Interviewer: The target is a thioredoxin-like protein from Mycenaceae: MAIQKRVVKLSVINDLICPNCAVGQHELFSAISHCKDDLKLPLDFQLEFLPFRLISTALLPQDYEPKVAKTAFFEGVFGAEKFGQLQESIAKWGAEKGVPLTFRGVVSQSTRAHRLSRKAFHVGGMERQLPFLMAIFRVHLQEGKDVADIGVLSDVAAEVGVMSKTDAIAFLNSNELEDEVNSMCDEARAKGITGVPLTVIDGNGPCRAGSRPTSSCRYSRSSRACTSPTPRPSPSRASCPPSPRRSSSNHTRNHRHWLAFFFRSVG

The starting nanobody is: EVQLQASGGGLVQAGGSLRLSCAASRSIKIFDLMGWYRQAPGKQRELVASITSRGTTYYPDSVKGRFAISRDNAENTVYLQMNSLKPEDTAVYYCNTKTHFGEEFWGQGTQVTVSS

Modelled complex:
Amino acid sequence: MAIQKRVVKLSVINDLICPNCAVGQHELFSAISHCKDDLKLPLDFQLEFLPFRLISTALLPQDYEPKVAKTAFFEGVFGAEKFGQLQESIAKWGAEKGVPLTFRGVVSQSTRAHRLSRKAFHVGGMERQLPFLMAIFRVHLQEGKDVADIGVLSDVAAEVGVMSKTDAIAFLNSNELEDEVNSMCDEARAKGITGVPLTVIDGNGPCRAGSRPTSSCRYSRSSRACTSPTPRPSPSRASCPPSPRRSSSNHTRNHRHWLAFFFRSVG
Amino acid sequence: EVQLQASGGGLVQAGGSLRLSCAASRSIKIFDLMGWYRQAPGKQRELVASITSRGTTYYPDSVKGRFAISRDNAENTVYLQMNSLKPEDTAVYYCNTKTHFGEEFWGQGTQVTVSS
């Protein structure tokens, strides 16, 4: 007897410069694998990654010069002590998940990378977008290469089969999909989204049918919430099974606060 | 460091209009996001309008089509035009701004009361 699989749509809002997004992607895939392989749930996951820019284009234009070392930039924003604590926390979490993070390299705006990510999705859906995102996270956050560099981006596009290197260079030098990326980022900000990663789960649940956005639609920031509304007696909020409440672990709770700390003023 | 002064509240009959103002002590060009929230007694604070530095606006369904947010960079002021007011719009209204680094500031509330 063939069991009909239920489609679970996941919209993941992320930024390609965000180390929490890189580590959270591994957590998301682990949760998906757990649902399918360990729990044997008949689910088919469809993913789409949506752009967000943690640093506004007013503060960081696409071709900002002179380039600034990533550590110097964020030390200037948060103070050296606070930024050092943030680095240690995320590096520890990445190591625990097998994601060796670096803070080498320069800070750059991610618009070009998001344009390629959207192009990958338009060309081949999640099957193209996912390998692109994994490669960008690797080259930028693990190898320290510049996320805005056209050579770096075009190499990744060719490596994962989004387009040839020559076509990628032409695409990156154009303005194709720039309006789409700008509009999507602005819409997220206007809705009050201030940090990433954020996972929106569009199961067959009331979110699409209801007008009550908080009870049936859950935005999950770096959530390890078991995917879609598994009938566990979770509170009506997006809390993970008790792990978020453990103040000592600080993974879930500090993860969300760490993202906010990235862009919060330190008083 | 940044002070926000909300004003323009008051008592109005249903169907009427009010215009709220939020004056900032610094140039509003430094803010990435500006918005208005409201809180009725016993309820949670809710977003009713926002505008980004690029001019993108957002309204929840409860006020869409009746409320309009705008900004005036020369006066360092954000406005909320509220039309076709209903008794359920009665609340304390707060303006809120966020810098490009996510630093958040709140104004003092201004009372809006809509009588039937």

Designer: All the structures and outcomes here are computed predictions, with no experimental check behind them.

Interviewer: Numbering each chain sequentially, the first mutation in the binder is threonine 52 to valine, in CDR2. What happens?

Designer: The modelled interaction gets stronger, and this becomes the reference, the design we build on and compare with. Valine keeps threonine's contacts with the target's Arg189 and Ala190 and adds Asp186. Replacing a hydroxyl with a methyl probably suits this helix surface, though the pose also shifts and the binder's Phe101 leaves target Val77.

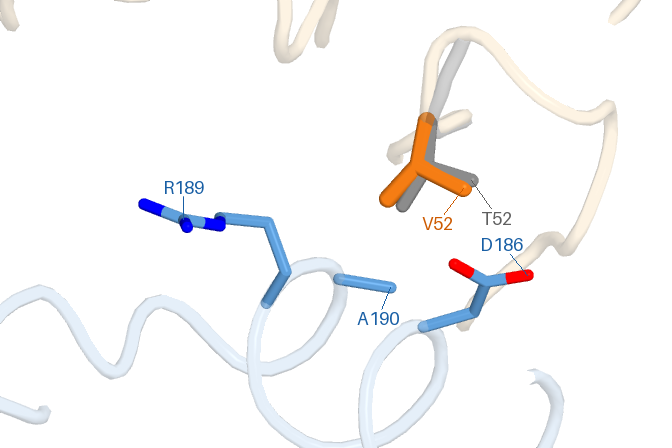
Threonine 52 to valine beside Asp186, Arg189 and Ala190, with the old side chain gray, the new one orange and target residues blue. Here and below, any dashes link polar atoms that lie close in one sampled model; the text follows the consensus of the predictions, so the two can differ.

Interviewer: What about glutamate 103 to threonine and phenylalanine 105 to tyrosine, in CDR3?

Designer: They make the predicted interaction much weaker, so the reference stays. Glu103 only grazes target Asn254 and His255, and Phe105 has no consistent partner, yet the variant cannot be placed reliably. The contacts don't explain why.

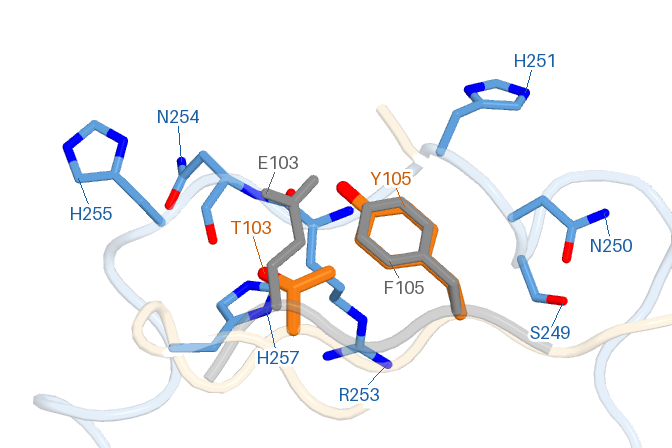
Glutamate 103 to threonine and phenylalanine 105 to tyrosine, with target Asn254 and His255.

Interviewer: And leucine 33 to phenylalanine in CDR1, with phenylalanine 101 to threonine in CDR3?

Designer: The modelled interaction strengthens, and both mutations carry forward. Where leucine skims target Arg189 and Ala190, phenylalanine rests against them and Gly192. Small residues like alanine and glycine plausibly leave room for a flat ring. Thr101 keeps the contact with target Leu59 but lacks the backbone hydrogen bond to Trp258. As the binder shifts, its Leu47 meets target Lys191 and its Lys98 meets target Thr194. Neither mutation can be credited alone.

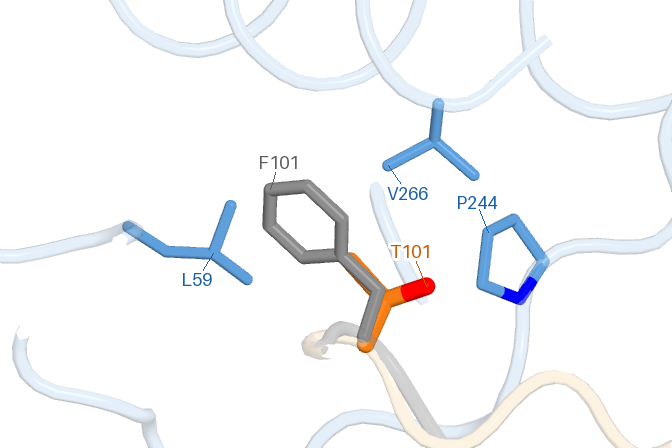
Phenylalanine 101 to threonine, with target Leu59, Pro244 and Val266.

Interviewer: Next come aspartate 32 to glutamate in CDR1, and histidine 100 to asparagine and threonine 101 to phenylalanine in CDR3.

Designer: The modelled interaction becomes far stronger, giving a new reference with a different pose. Like histidine, Asn100 hydrogen-bonds to target Ser56, but it also bonds to the backbone of Leu54 and Ser56, lies against Leu59 and makes a backbone hydrogen bond with Arg189. Its compact amide, both donor and acceptor, seems suited to that target loop. Phe101 trades target Leu59 for the hydrophobic Ile55 and Val77. Glu32 leans on target Arg189 without aspartate's salt bridge. The gain belongs to the combination.

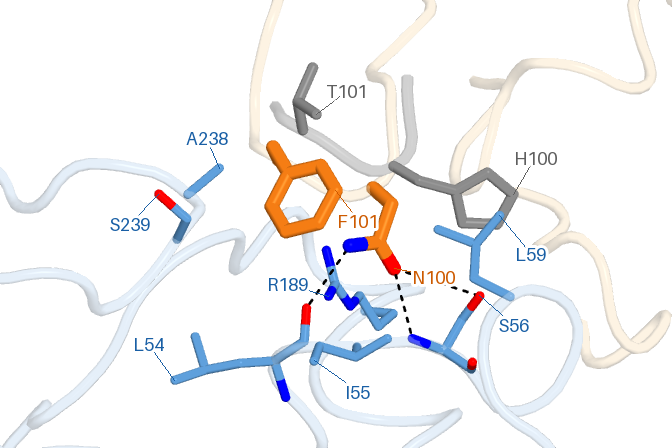
Threonine 101 to phenylalanine and histidine 100 to asparagine, with target Leu54, Ile55, Ser56, Leu59 and Arg189.

Interviewer: How do phenylalanine 33 to threonine and valine 52 to threonine fare?

Designer: The predicted interaction is much weaker, and neither is kept. Thr33 loses the ring's contacts with target Ala190 and Gly192. Thr52 gains a hydrogen bond to target Asp186, but the binder's Glu32 now sits near that like charge, and its Leu47 and Lys98 lose target Lys191 and Gly192, respectively. These costs probably outweigh the new bond.

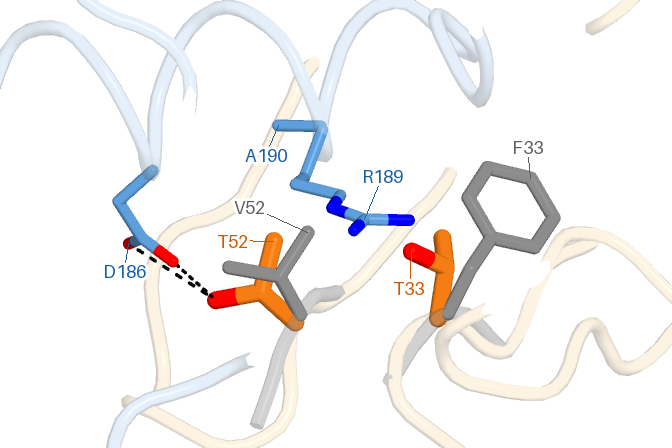
Valine 52 to threonine and phenylalanine 33 to threonine, with target Asp186, Arg189 and Ala190.

Interviewer: What does phenylalanine 101 to glycine do?

Designer: It sharply weakens the modelled interaction and is dropped. Glycine has no side chain to cover target Ile55 and Val77, and the pose shifts. As a lone mutation, it suggests the ring matters here, though added loop flexibility may contribute.

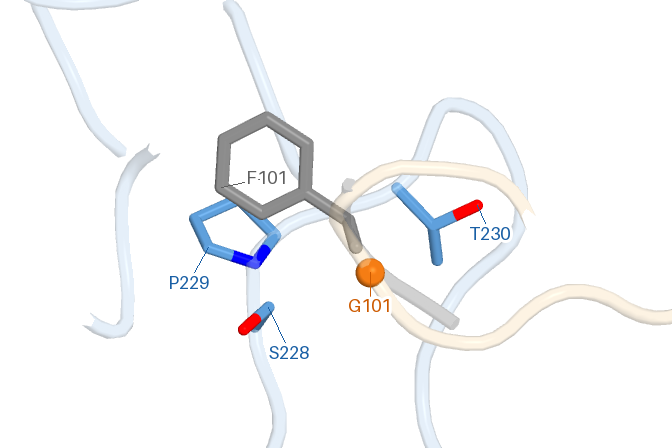
Phenylalanine 101 to glycine, with target Ser228, Pro229 and Thr230.

Interviewer: Now phenylalanine 33 to glutamine, tyrosine 58 to threonine in CDR2, and lysine 98 to tyrosine in CDR3?

Designer: The computed interaction is far weaker, so the reference stands. The original residues together cover target Ala190, Lys191, Gly192 and Thr194. The variant has no dependable placement, so I can't say which change hurts.

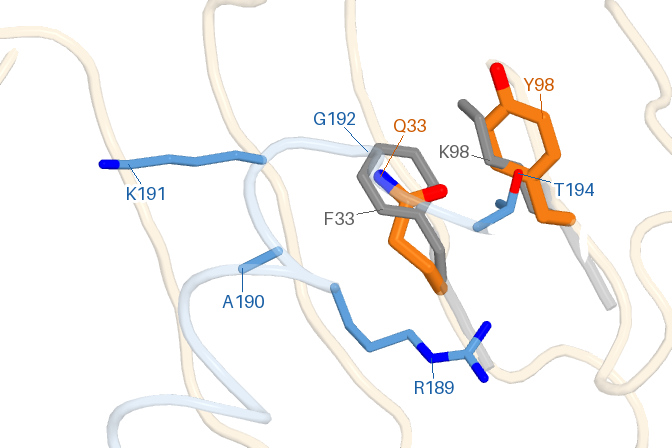
Lysine 98 to tyrosine and phenylalanine 33 to glutamine, with target Ala190, Gly192 and Thr194.

Interviewer: And serine 50 to aspartate with tyrosine 58 to leucine, both in CDR2?

Designer: That pair greatly weakens the modelled interaction and is set aside. In the reference, Ser50 hydrogen-bonds to target Ala190's backbone, while Tyr58 covers target Ala190 and Lys191. Adding a charge and removing a ring may spoil that fit, but the new pose is too uncertain to tell.

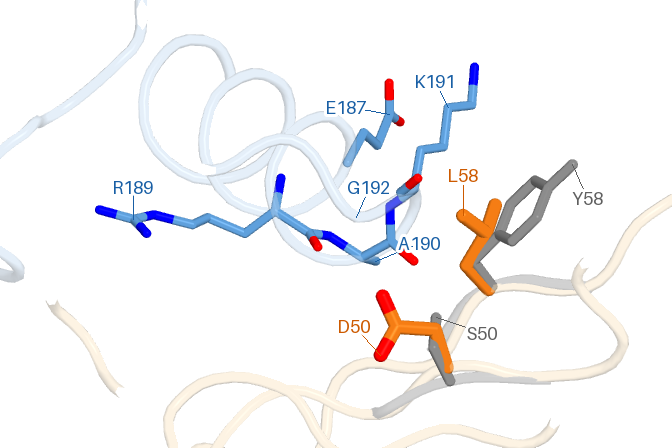
Tyrosine 58 to leucine and serine 50 to aspartate, with target Glu187, Ala190 and Lys191.

Interviewer: The next round has glutamate 32 to glutamine and phenylalanine 33 to methionine.

Designer: A much weaker interaction is predicted, leaving the reference unchanged. The mutations remove a negative charge beside target Arg189 and the ring over Ala190 and Gly192. Either could matter, and there is no trustworthy pose to inspect.

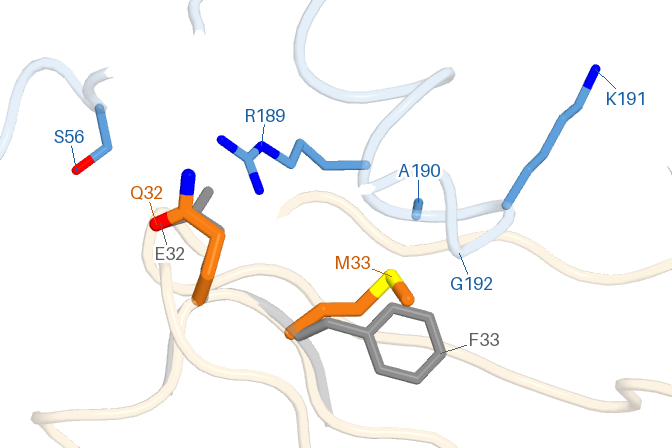
Phenylalanine 33 to methionine and glutamate 32 to glutamine, with target Arg189, Ala190 and Gly192.

Interviewer: What about phenylalanine 33 to leucine, threonine 99 to leucine in CDR3, and asparagine 100 to phenylalanine?

Designer: The modelled interaction weakens greatly, and none is retained. Phe100 still touches target Leu59, but its ring cannot supply asparagine's hydrogen bonds. Leu33 only brushes target Arg189 and Ala190, and Leu99 loses threonine's faint touch on Arg189. The binder's Glu32 gains a salt bridge to that arginine, apparently too little to compensate.

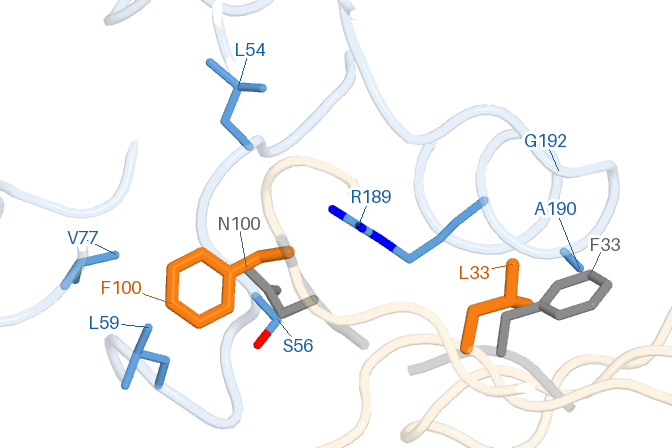
Asparagine 100 to phenylalanine and phenylalanine 33 to leucine, with target Leu54, Ser56, Leu59 and Ala190.

Interviewer: Then phenylalanine 33 to threonine, valine 52 to threonine and, also in CDR2, threonine 56 to serine?

Designer: The predicted interaction comes out far weaker, so we keep the reference. Ser56 preserves the hydrogen bond to target Asp186, but Thr52 loses contact with that residue, and Thr33 hardly reaches target Arg189 and Ala190. Poorer coverage of the helix is a likely cause.

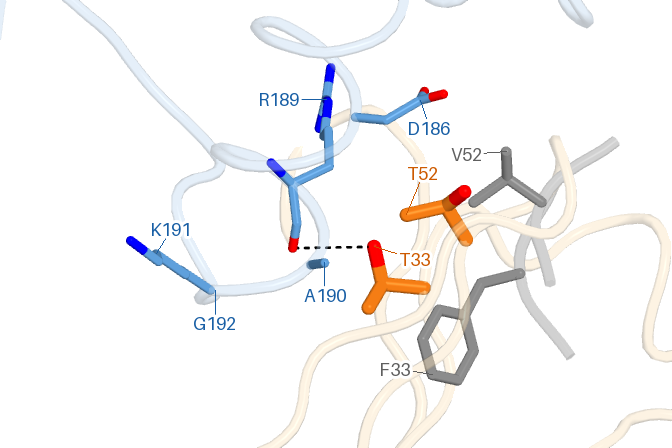
Valine 52 to threonine and phenylalanine 33 to threonine, with target Asp186, Arg189, Ala190 and Gly192.

Interviewer: And serine 50 to threonine by itself?

Designer: The modelled interaction gets much weaker, so serine stays. The hydrogen bond to target Ala190's backbone survives, but the binder moves, taking its Leu47 off target Lys191 and its Lys98 off target Gly192. There may be no room for the extra methyl.

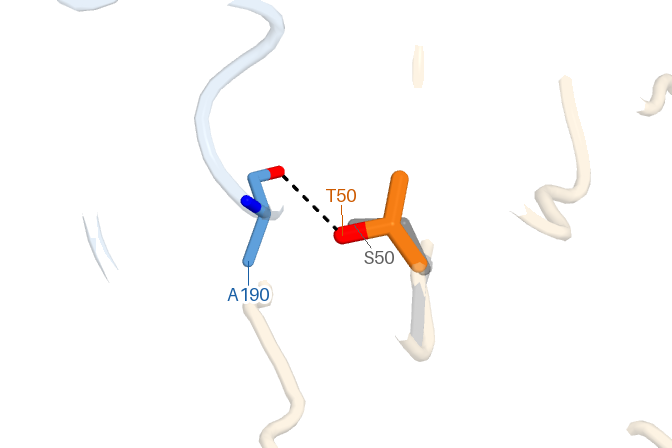
Serine 50 to threonine, with target Ala190.

Interviewer: How about glutamate 32 to aspartate, threonine 99 to glycine and asparagine 100 to phenylalanine?

Designer: Together they leave the computed interaction far weaker and are discarded. Asp32 forms a salt bridge with target Arg189, which Gly99, like threonine, merely grazes. Phe100 lies against target Ser56 and Leu59 without hydrogen bonds. That again points to asparagine's value, though no round isolates it.

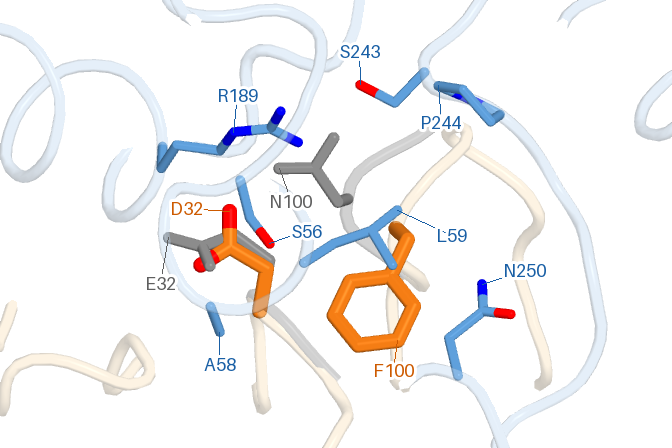
Asparagine 100 to phenylalanine and glutamate 32 to aspartate, with target Ser56, Leu59 and Arg189.

Interviewer: What comes of phenylalanine 101 to tryptophan with neighbouring glycine 102 to phenylalanine?

Designer: A much weaker modelled interaction, so the reference holds. Trp101 keeps target Ile55 and Val77 and adds Leu59 and Phe73. Phe102 reaches target Phe52, Arg189 and Thr194, where glycine only skims Thr194. However, the binder's Asn100 loses its backbone hydrogen bond with target Arg189, and its Lys98 leaves target Gly192. The bulk may push the loop out of position.

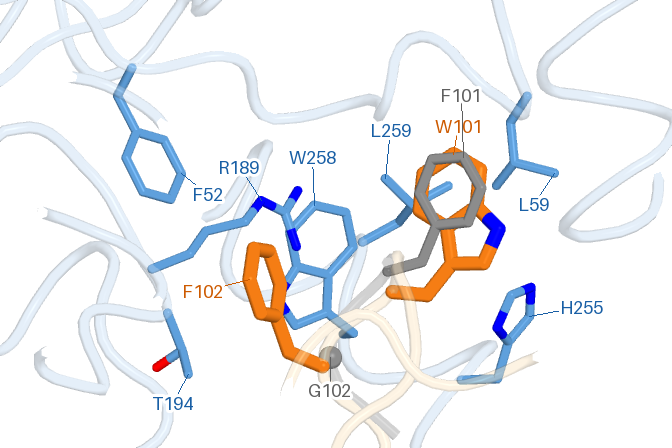
Phenylalanine 101 to tryptophan and glycine 102 to phenylalanine, with target Phe52, Leu59, Arg189 and Thr194.

Interviewer: And phenylalanine 101 to methionine?

Designer: It weakens the predicted interaction greatly and is not adopted. Methionine meets target Leu59 and Arg256 instead of Ile55 and Val77. In the shifted pose, the binder loses hydrogen bonds from Thr56 to target Asp186 and from Asn100 to target Leu54's backbone. Shape seems to matter as well as hydrophobicity.

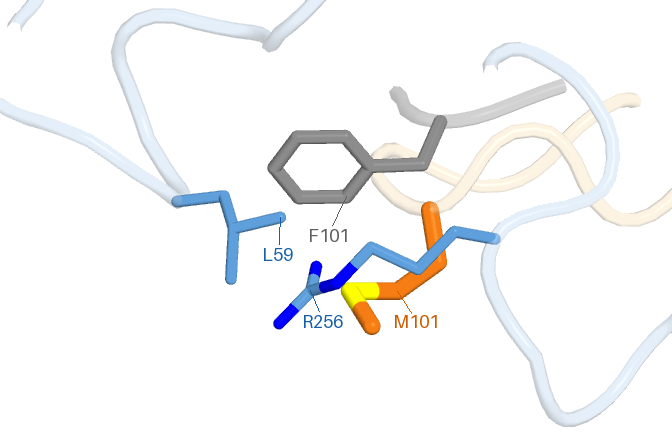
Phenylalanine 101 to methionine, with target Leu59 and Arg256.

Interviewer: What about arginine 54 to lysine, in CDR2?

Designer: The modelled interaction gets weaker, so arginine stays. Both side chains form a salt bridge with target Asp186 and sit near the like charge of target Arg53. Lysine loses target Asn182, however, and the binder's Val52 slips off Asp186. Arginine's broader tip may fit the helix better.

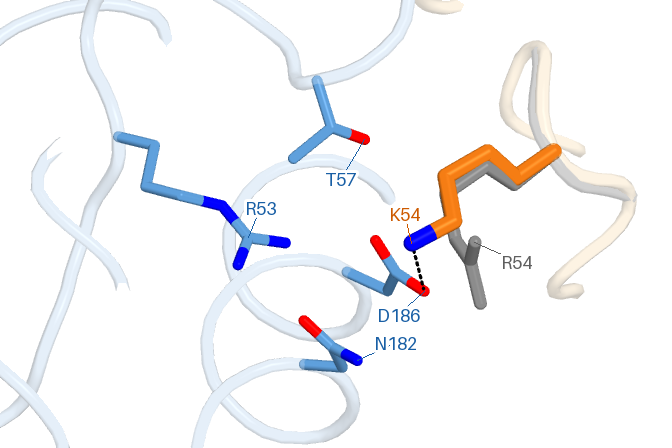
Arginine 54 to lysine, with target Arg53, Asn182 and Asp186.

Interviewer: Which design is best overall?

Designer: The reference from round four, whose predicted interaction is far stronger than the starting design's, with a confidently modelled interface. It carries aspartate 32 to glutamate, leucine 33 to phenylalanine, threonine 52 to valine and histidine 100 to asparagine.

Its sequence is: EVQLQASGGGLVQAGGSLRLSCAASRSIKIFEFMGWYRQAPGKQRELVASIVSRGTTYYPDSVKGRFAISRDNAENTVYLQMNSLKPEDTAVYYCNTKTNFGEEFWGQGTQVTVSS

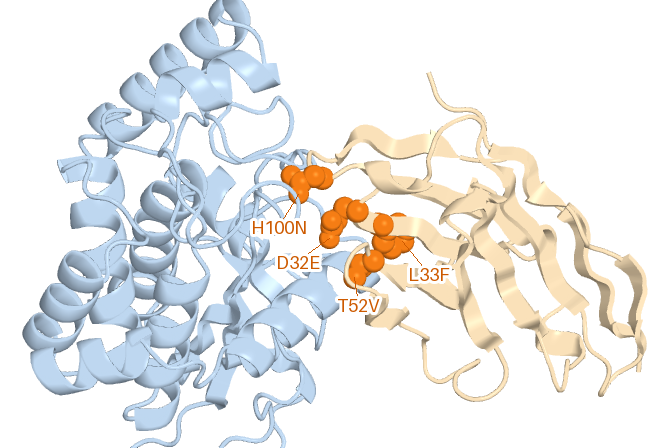
The final complex, with the target pale blue, the binder pale orange and side chains that differ from the start as orange spheres.

Interviewer: So what does this target want from a binder?

Designer: The predictions favor a close fit along the target's stretch from Asn182 to Thr194. On the binder, that means a small nonpolar Val52, a small Ser50 bonding to target Ala190's backbone, and Arg54 paired with target Asp186. In CDR3, they favor Phe101 against target Ile55 and Val77, well ahead of glycine or methionine.

Combined mutations also support an aromatic Phe33 over target Ala190 and Gly192, and a compact polar Asn100 bonding to target Leu54 and Ser56. The binder's Glu32, framework Leu47, Thr56, Tyr58 and Lys98 complete the interface, though none is tested alone.

The predictions argue against losing the ring at binder position 33, enlarging 50, putting phenylalanine at 100, or adding bulk at 101 and 102 together. An added salt bridge or hydrophobic contact seems worth little if the existing fit is lost.